# Side-chain changes in a nanobody designed against an EVE domain-containing protein

The surface covered by the binder combines a helical face, nearby strands and loops, and mixes nonpolar side chains with charged ones. It belongs to an EVE domain-containing protein from the TACK group, and the binder is a 122-residue nanobody. Nothing here rests on a binding measurement: every structure and outcome is a prediction.

Target sequence: MNYWTLVGTLDNWMIGIERGVWGVRERARPLWGKVQPGDKVVFYAVKTGVLGYGTVEGKFESREPLWPKEKERGEPIWPLRLKIRVEKVFGEPKKKPAKMLVGFAINKLDPETFREIAR

Starting nanobody: QVQLVESGGGSAQPGGSLRLSCAVSGSIFGIFLMGWFRQAPGKQRELVARISSSGRFINYADSVKGRFTISRDNGWNTVYLQSNSLKPEDSAVYYCNVLDVDIDPPKIYSYWGQGTQVTVSS

A model of the two together, with the target as the first chain:
């Protein structure tokens, strides 16, 4: 079981959490490929904080637009998808732990840091 | 059912002020973010300001930072936007937005007001 931080904008997260799905760009394929069903994920929104967490239920690729920017362009921006069971959405965004990495679309997360966020 | 009641829109002179308010009522679980978006003719809707339930997290669009102040009345689920030093480019329909959180199962619900017009004369 691995733990990951998924990074995006608040507006995209509102849709992703509602639909139980997340998407990343083609360039993230190496890390997306390492994510497995049963892994835990943290939802991080840039300039806002940690919104919640969940469990990966599956992976798939899709060209069907889901986010507004994709629908405007008529092509997928984030074709590498994760099916997510949303376990918790916090009543207020939590401050990012100092040791949590957010430099990529998908970042490896330390299990103890995940437990601290999920407490 | 959830209702958002917006008020405080109208006309202003350049350099003037308006105070927008939005009251949320109905079957809500727990509001975690409230805020304001705006849309001018021919433009995409854009964030103006958002505030968390504690007031600890506040986000402003760069175009309004230092001129607009968002605040919240926790007792009445009401959010305010004090809009100072108004410019003609602030003219838009302003929409209240509320993010409501259910805890079992966890879901975020997004609610929008009908909009209130702000017009700043040139």
């Amino acid at each position: 079981m691995n733990y990951w931080t998924l990074v995006g904008t608040l507006d995209n997260w509102m849709i992703g959490i509602e639909r139980g799905v997340w998407g990343v760009r083609e360039r993230a394929r190496p890390l997306w490929g390492k994510v497995q069903p049963g892994d835990k994920v943290v939802f991080y929104a840039v300039k806002t904080g940690v919104l919640g967490y969940g469990t990966v239920e599956g992976k798939f690729e899709s060209r069907e637009p889901l986010w507004p920017k994709e629908k405007e362009r008529g092509e997928p921006i984030w074709p590498l998808r994760l099916k997510i069971r949303v376990e918790k959405v916090f009543g207020e965004p939590k401050k990012k732990p100092a040791k949590m990495l957010v430099g990529f679309a998908i970042n490896k997360l330390d299990p103890e840091t995940f437990r601290e966020i999920a407490r | 059912q959830v209702q958002l009641v917006e008020s405080g829109g109208g006309s202003a002179q350049p350099g003037g002020s308006l105070r927008l308010s939005c009251a949320v009522s109905g079957s809500i679980f727990g509001i975690f973010l409230m805020g304001w978006f705006r849309q001018a003719p021919g433009k995409q809707r854009e964030l103006v300001a958002r505030i968390s339930s504690s007031g600890r997290f506040i986000n402003y669009a760069d175009s309004v930072k230092g001129r607009f102040t968002i605040s919240r009345d926790n007792g009445w689920n009401t959010v305010y936007l004090q809009s100072n030093s108004l410019k003609p480019e602030d003219s838009a329909v302003y929409y209240c937005n509320v993010l409501d959180v259910d805890i079992d199962p966890p879901k975020i619900y997004s609610y929008w007001g009908q909009g209130t017009q702000v017009t700043v004369s040139s």

Numbering is sequential along each chain and follows no antibody scheme. On the target, Leu10, Met14, Ile17 and Glu18 are helical; Thr48, Leu51, Val86 and Val89 lie in strands; and Lys47 and the stretch from Phe90 to Lys95 lie in loops.

Each mutant is built on, and compared with, the best design so far, called the reference. The first reference is the starting nanobody, which cannot be placed reliably on the target.

## F32H

The binder receives F32H in CDR1, and the predicted outcome for binding is a decline. Histidine keeps a ring at this position but makes it smaller and more polar. Neither design has a dependable pose, so contacts cannot explain the result. The reference stays.

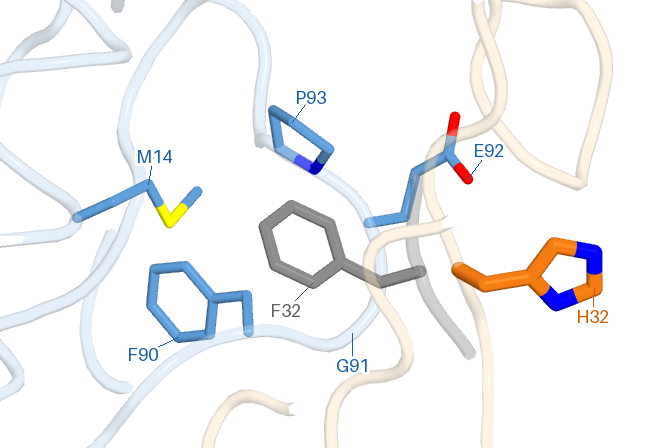
F32H near target Met14 and Phe90 to Pro93, with the old side chain in gray, the new one in orange and target residues in blue. Only one of the repeated predictions is pictured each time, with dashes for its possible hydrogen bonds; a bond that most other predictions lack is treated as absent in the text.

## L33F

When L33F is introduced into CDR1, predicted binding is left essentially unchanged. The larger, aromatic Phe33 rests against target Leu10, Thr48 and Pro93, whereas Leu33 cannot be assigned partners. These contacts suit a nonpolar ring but bring no clear advantage, and the change is not kept.

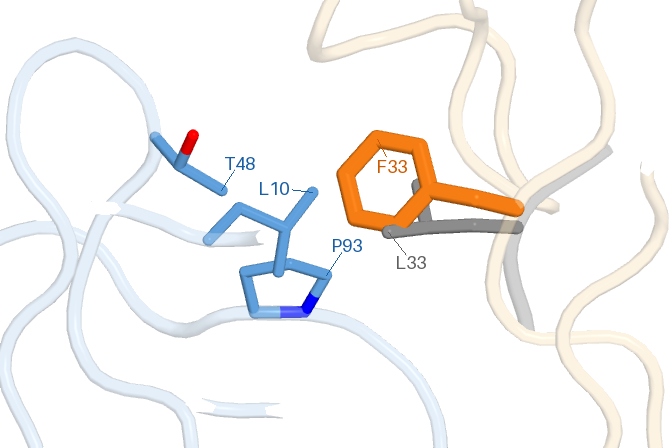
L33F with target Leu10, Thr48 and Pro93.

## L33F and R50T

The modelled grip of the L33F, R50T mutant on the target loosens, and no reliable pose emerges. Since L33F alone is about neutral, the decline points to the CDR2 change from a long, charged arginine to a short threonine, at least alongside Phe33. Both changes are dropped.

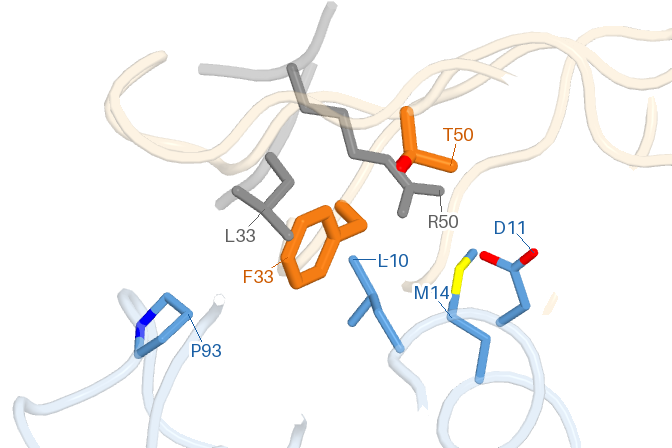
L33F and R50T, shown with target Leu10, Asp11, Met14 and Pro93.

## F32H and L33Q

The result for F32H with L33Q is poorer predicted binding. Two adjacent nonpolar CDR1 residues become polar, and the binder's placement remains uncertain. F32H is already unfavorable alone, so the part played by Gln33 is unclear. The starting nanobody remains the reference.

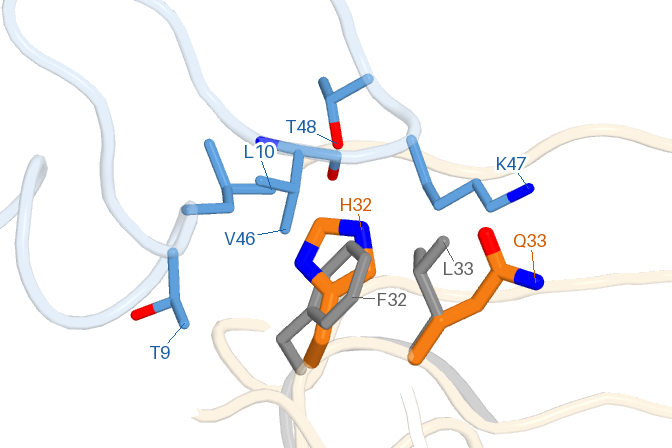
F32H and L33Q near target Leu10, Lys47 and Thr48, with the old binder laid onto the new pose.

## I108W

The I108W mutant looks like a large improvement in predicted binding. With this CDR3 change the binder takes up a well-defined pose, in which Trp108 lies against target Met14, Glu18 and Val89 and makes a backbone hydrogen bond to Glu18. The broad indole ring probably anchors the loop by covering helix and strand together, which the smaller isoleucine may be unable to do. This mutant becomes the reference.

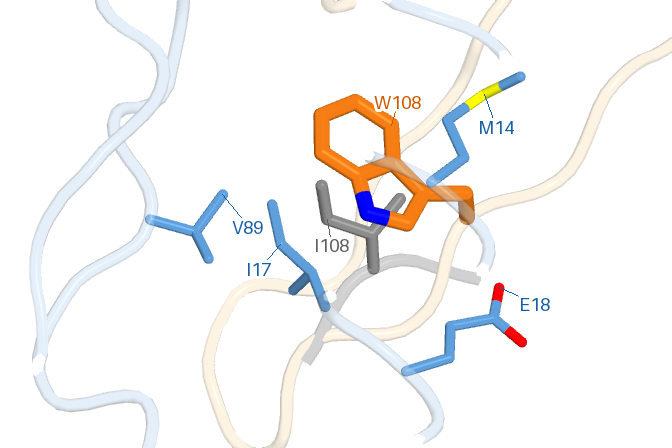
I108W with target Met14, Ile17, Glu18 and Val89.

## F57R and I103T

Two changes are made, F57R in CDR2 and I103T in CDR3, and the computed outcome is an improvement in binding. Phe57 leans on target Thr48; Arg57 instead hydrogen-bonds to the Thr48 backbone and extends along Pro93 and Lys95. Arginine plausibly fits because it pairs a long aliphatic stem with a hydrogen-bond donor. Thr103 keeps the contact that Ile103 makes with target Val89.

Elsewhere, binder Ser53 gains a backbone hydrogen bond to target Glu92 and binder Lys107 forms a salt bridge with Glu18, while binder Pro106 leaves Val86. The benefit cannot be assigned to either change alone, and both are carried forward.

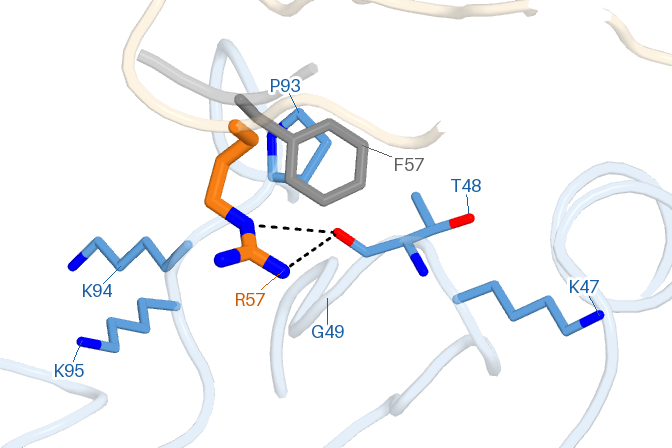
F57R with target Thr48, Pro93 and Lys95.

## S53N

When S53N is introduced into the reference, predicted binding is greatly weakened. Ser53 in CDR2 hydrogen-bonds to target Glu92 through both backbone and side chain, but with Asn53 the pose becomes unreliable. Asparagine can also donate hydrogen bonds, so the likely problem is that its longer side chain misfits a tight arrangement around the glutamate. Serine is retained.

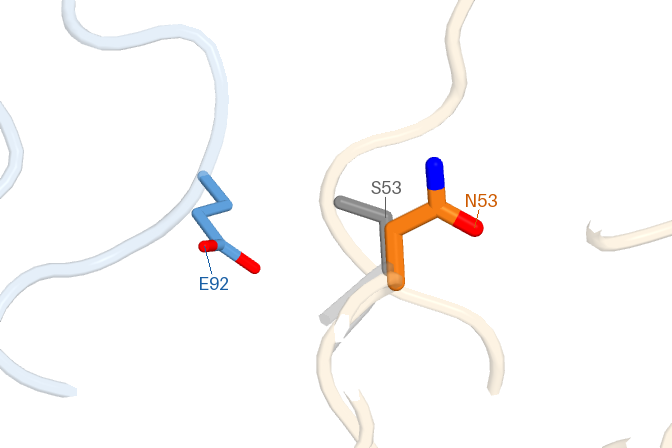
S53N near target Glu92, with the mutant laid onto the earlier design's pose.

## G30R

The predicted grip of the G30R mutant loosens sharply, and the binder loses its defined placement. Gly30 in CDR1 has no lasting contact with the target, so contacts do not explain the loss. Glycine may permit a loop shape that arginine disfavors. The reference is unchanged.

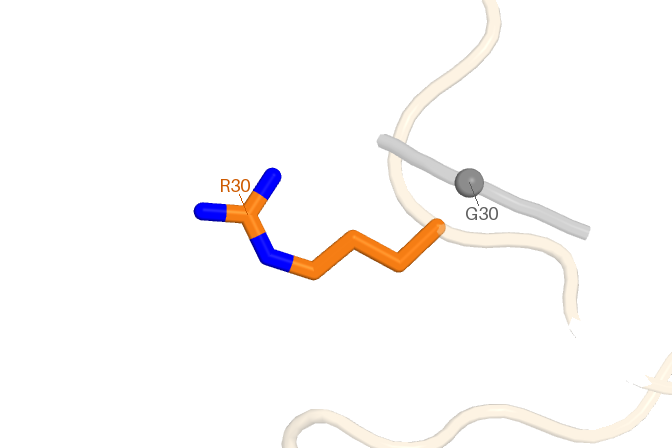
G30R, with the mutant laid onto the earlier design's pose and no target residue close enough to be drawn.

## P105T

For P105T, the net result is improved predicted binding. Neither Pro105 nor Thr105 in CDR3 touches the target consistently, and binder Arg56 even loses a salt bridge to target Glu92. The contacts therefore leave the gain unexplained, although removing a rigid proline may let the loop settle more comfortably. The mutant becomes the reference.

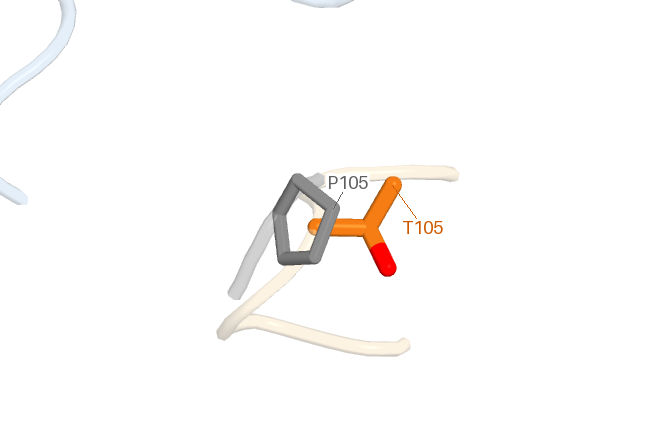
P105T, with no target residue near enough to be drawn.

## R50K

The R50K mutant looks like a large step backward in modelled binding. Arg50 in CDR2 only grazes target Leu10, yet with Lys50 the pose is no longer dependable. Because lysine preserves the positive charge, the shape or hydrogen bonding of arginine may be what matters, perhaps within the binder itself. Arg50 stays.

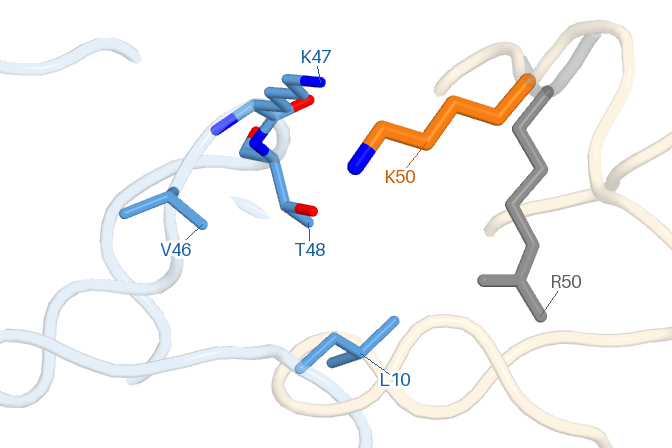
R50K near target Leu10, Lys47 and Thr48, with the mutant laid onto the earlier design's pose.

## L33D

The binder receives L33D, and the predicted outcome is a steep decline in binding. Leu33 sits against target Pro93, while the Asp33 mutant cannot be placed with confidence. A carboxylate is probably a poor partner for the nonpolar proline ring, consistent with the earlier tolerance of phenylalanine here. The change is discarded.

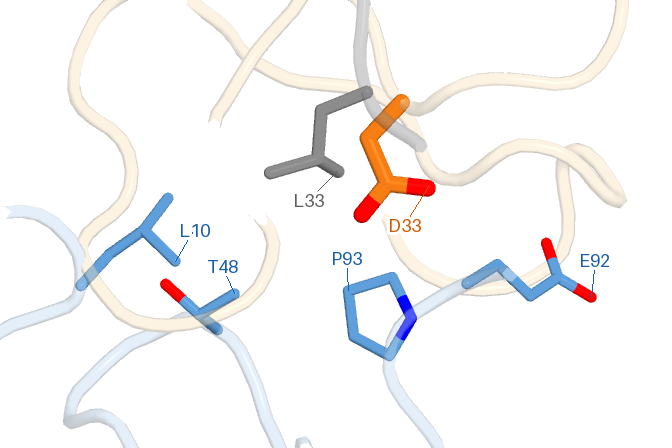
L33D near target Leu10, Thr48, Glu92 and Pro93, with the mutant laid onto the earlier design's pose.

## F32V and S53G

When F32V and S53G are introduced together, computed binding is much weakened and the pose becomes uncertain. In the reference, Phe32 covers target Leu51, Gly91, Glu92 and Pro93, and Ser53 hydrogen-bonds to Glu92. Valine offers far less surface than the phenyl ring, and glycine has no hydroxyl. Either loss could be responsible, and neither change is kept.

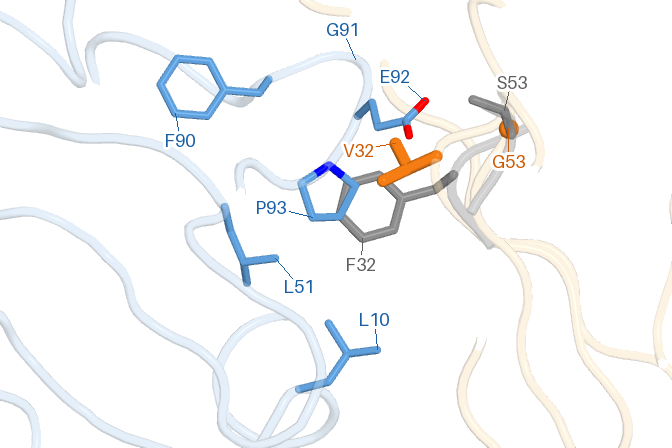
F32V and S53G with target Leu51, Gly91, Glu92 and Pro93.

## P106H

The modelled grip of the P106H mutant loosens markedly. Pro106 in CDR3 nestles against target Ile17 and Val89, whereas His106 lies elsewhere, touching Lys47 and making a backbone hydrogen bond to Thr48. Binder Val101 also loses target Gly91, and Trp108 loses both Ile17 and its hydrogen bond to Glu18. The larger, polar histidine appears to displace CDR3 from a nonpolar patch that suits proline. The reference stands.

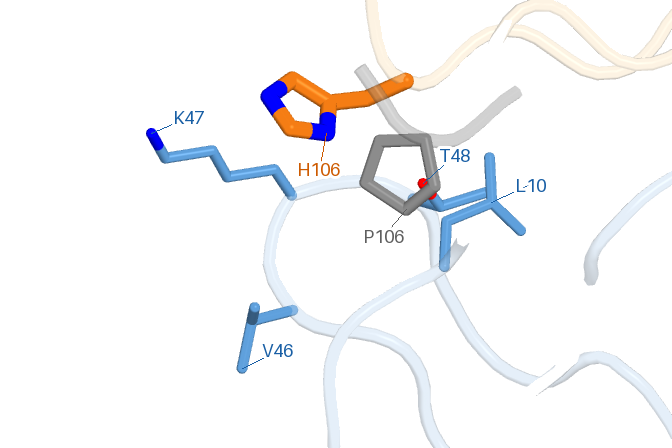
P106H near target Lys47 and Thr48, with the old binder laid onto the new pose.

## R50F and S54E

The result for R50F with S54E, both in CDR2, is poorer predicted binding. Phe50 meets target Lys47 and Thr48, in place of the glancing contact between Arg50 and Leu10. Glu54 touches target Glu92 and keeps the backbone hydrogen bond to it, but lacks the side-chain bond that Ser54 provides.

Binder Ser52 gains contact with Pro93, and binder Arg56 lies against Glu92 and restores its salt bridge, yet these additions do not compensate. Repulsion between the two glutamates or the loss of Arg50 could explain the decline. Both changes are dropped.

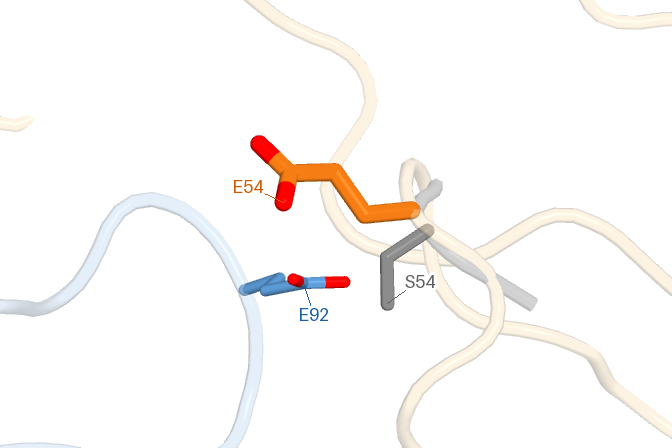
S54E with target Glu92.

## L33R and W108F

The L33R, W108F mutant looks like a large step backward in predicted binding, and it has no trustworthy pose. Arg33 brings a charge to the position where Leu33 meets target Pro93. Phe108 has a smaller ring than Trp108, which spans target Met14, Ile17 and Val89 while its backbone bonds to Glu18. Earlier mutants suggest that both positions are sensitive, so the loss cannot be pinned on one. The reference is retained.

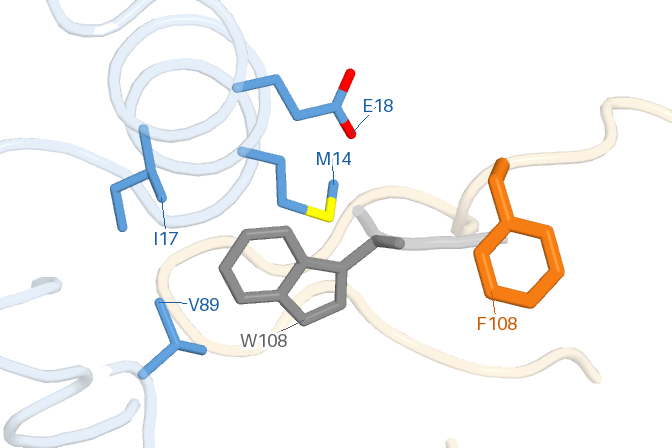
W108F near target Met14, Ile17, Glu18 and Val89, with the mutant laid onto the earlier design's pose.

## The best design

The best design carries F57R, I103T, P105T and I108W. It has a confidently modelled interface and is predicted to bind far better than the starting nanobody.

Final sequence: QVQLVESGGGSAQPGGSLRLSCAVSGSIFGIFLMGWFRQAPGKQRELVARISSSGRRINYADSVKGRFTISRDNGWNTVYLQSNSLKPEDSAVYYCNVLDVDTDTPKWYSYWGQGTQVTVSS

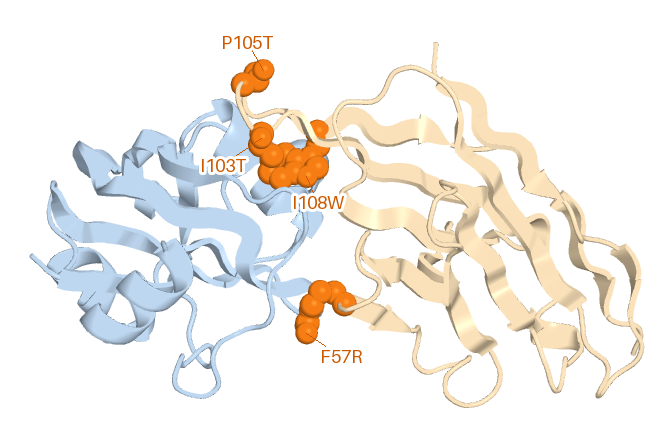
The whole final complex, with the target in pale blue, the binder in pale orange and the side chains that differ from the start as orange spheres.

## What this target wants from a binder

The predictions favor nonpolar coverage of target Met14, Ile17 and Val89 by CDR3. A large aromatic residue, Trp108, gives the clearest single gain, and the compact Pro106 shares its patch. Around them, binder Leu99 meets Met14, Val101 meets Gly91, Thr103 meets Val89 and Lys107 meets Glu18.

On the target loop from Gly91 to Lys95, the models favor an aromatic Phe32 and a nonpolar Leu33 against Pro93, with small hydroxyl-bearing residues, Ser52, Ser53 and Ser54, around Glu92. The long, hydrogen-bonding Arg57 links this loop to the Thr48 backbone, though its benefit is seen only together with I103T.

Away from the main contacts, the predictions favor Gly30, Arg50 and Thr105. They argue against histidine at binder position 32 or 106, aspartate at 33, asparagine at 53, arginine at 30 and even lysine at 50. Smaller side chains at 32 or 108, arginine at 33, glycine at 53 and glutamate at 54 also look risky, but that evidence comes only from paired changes.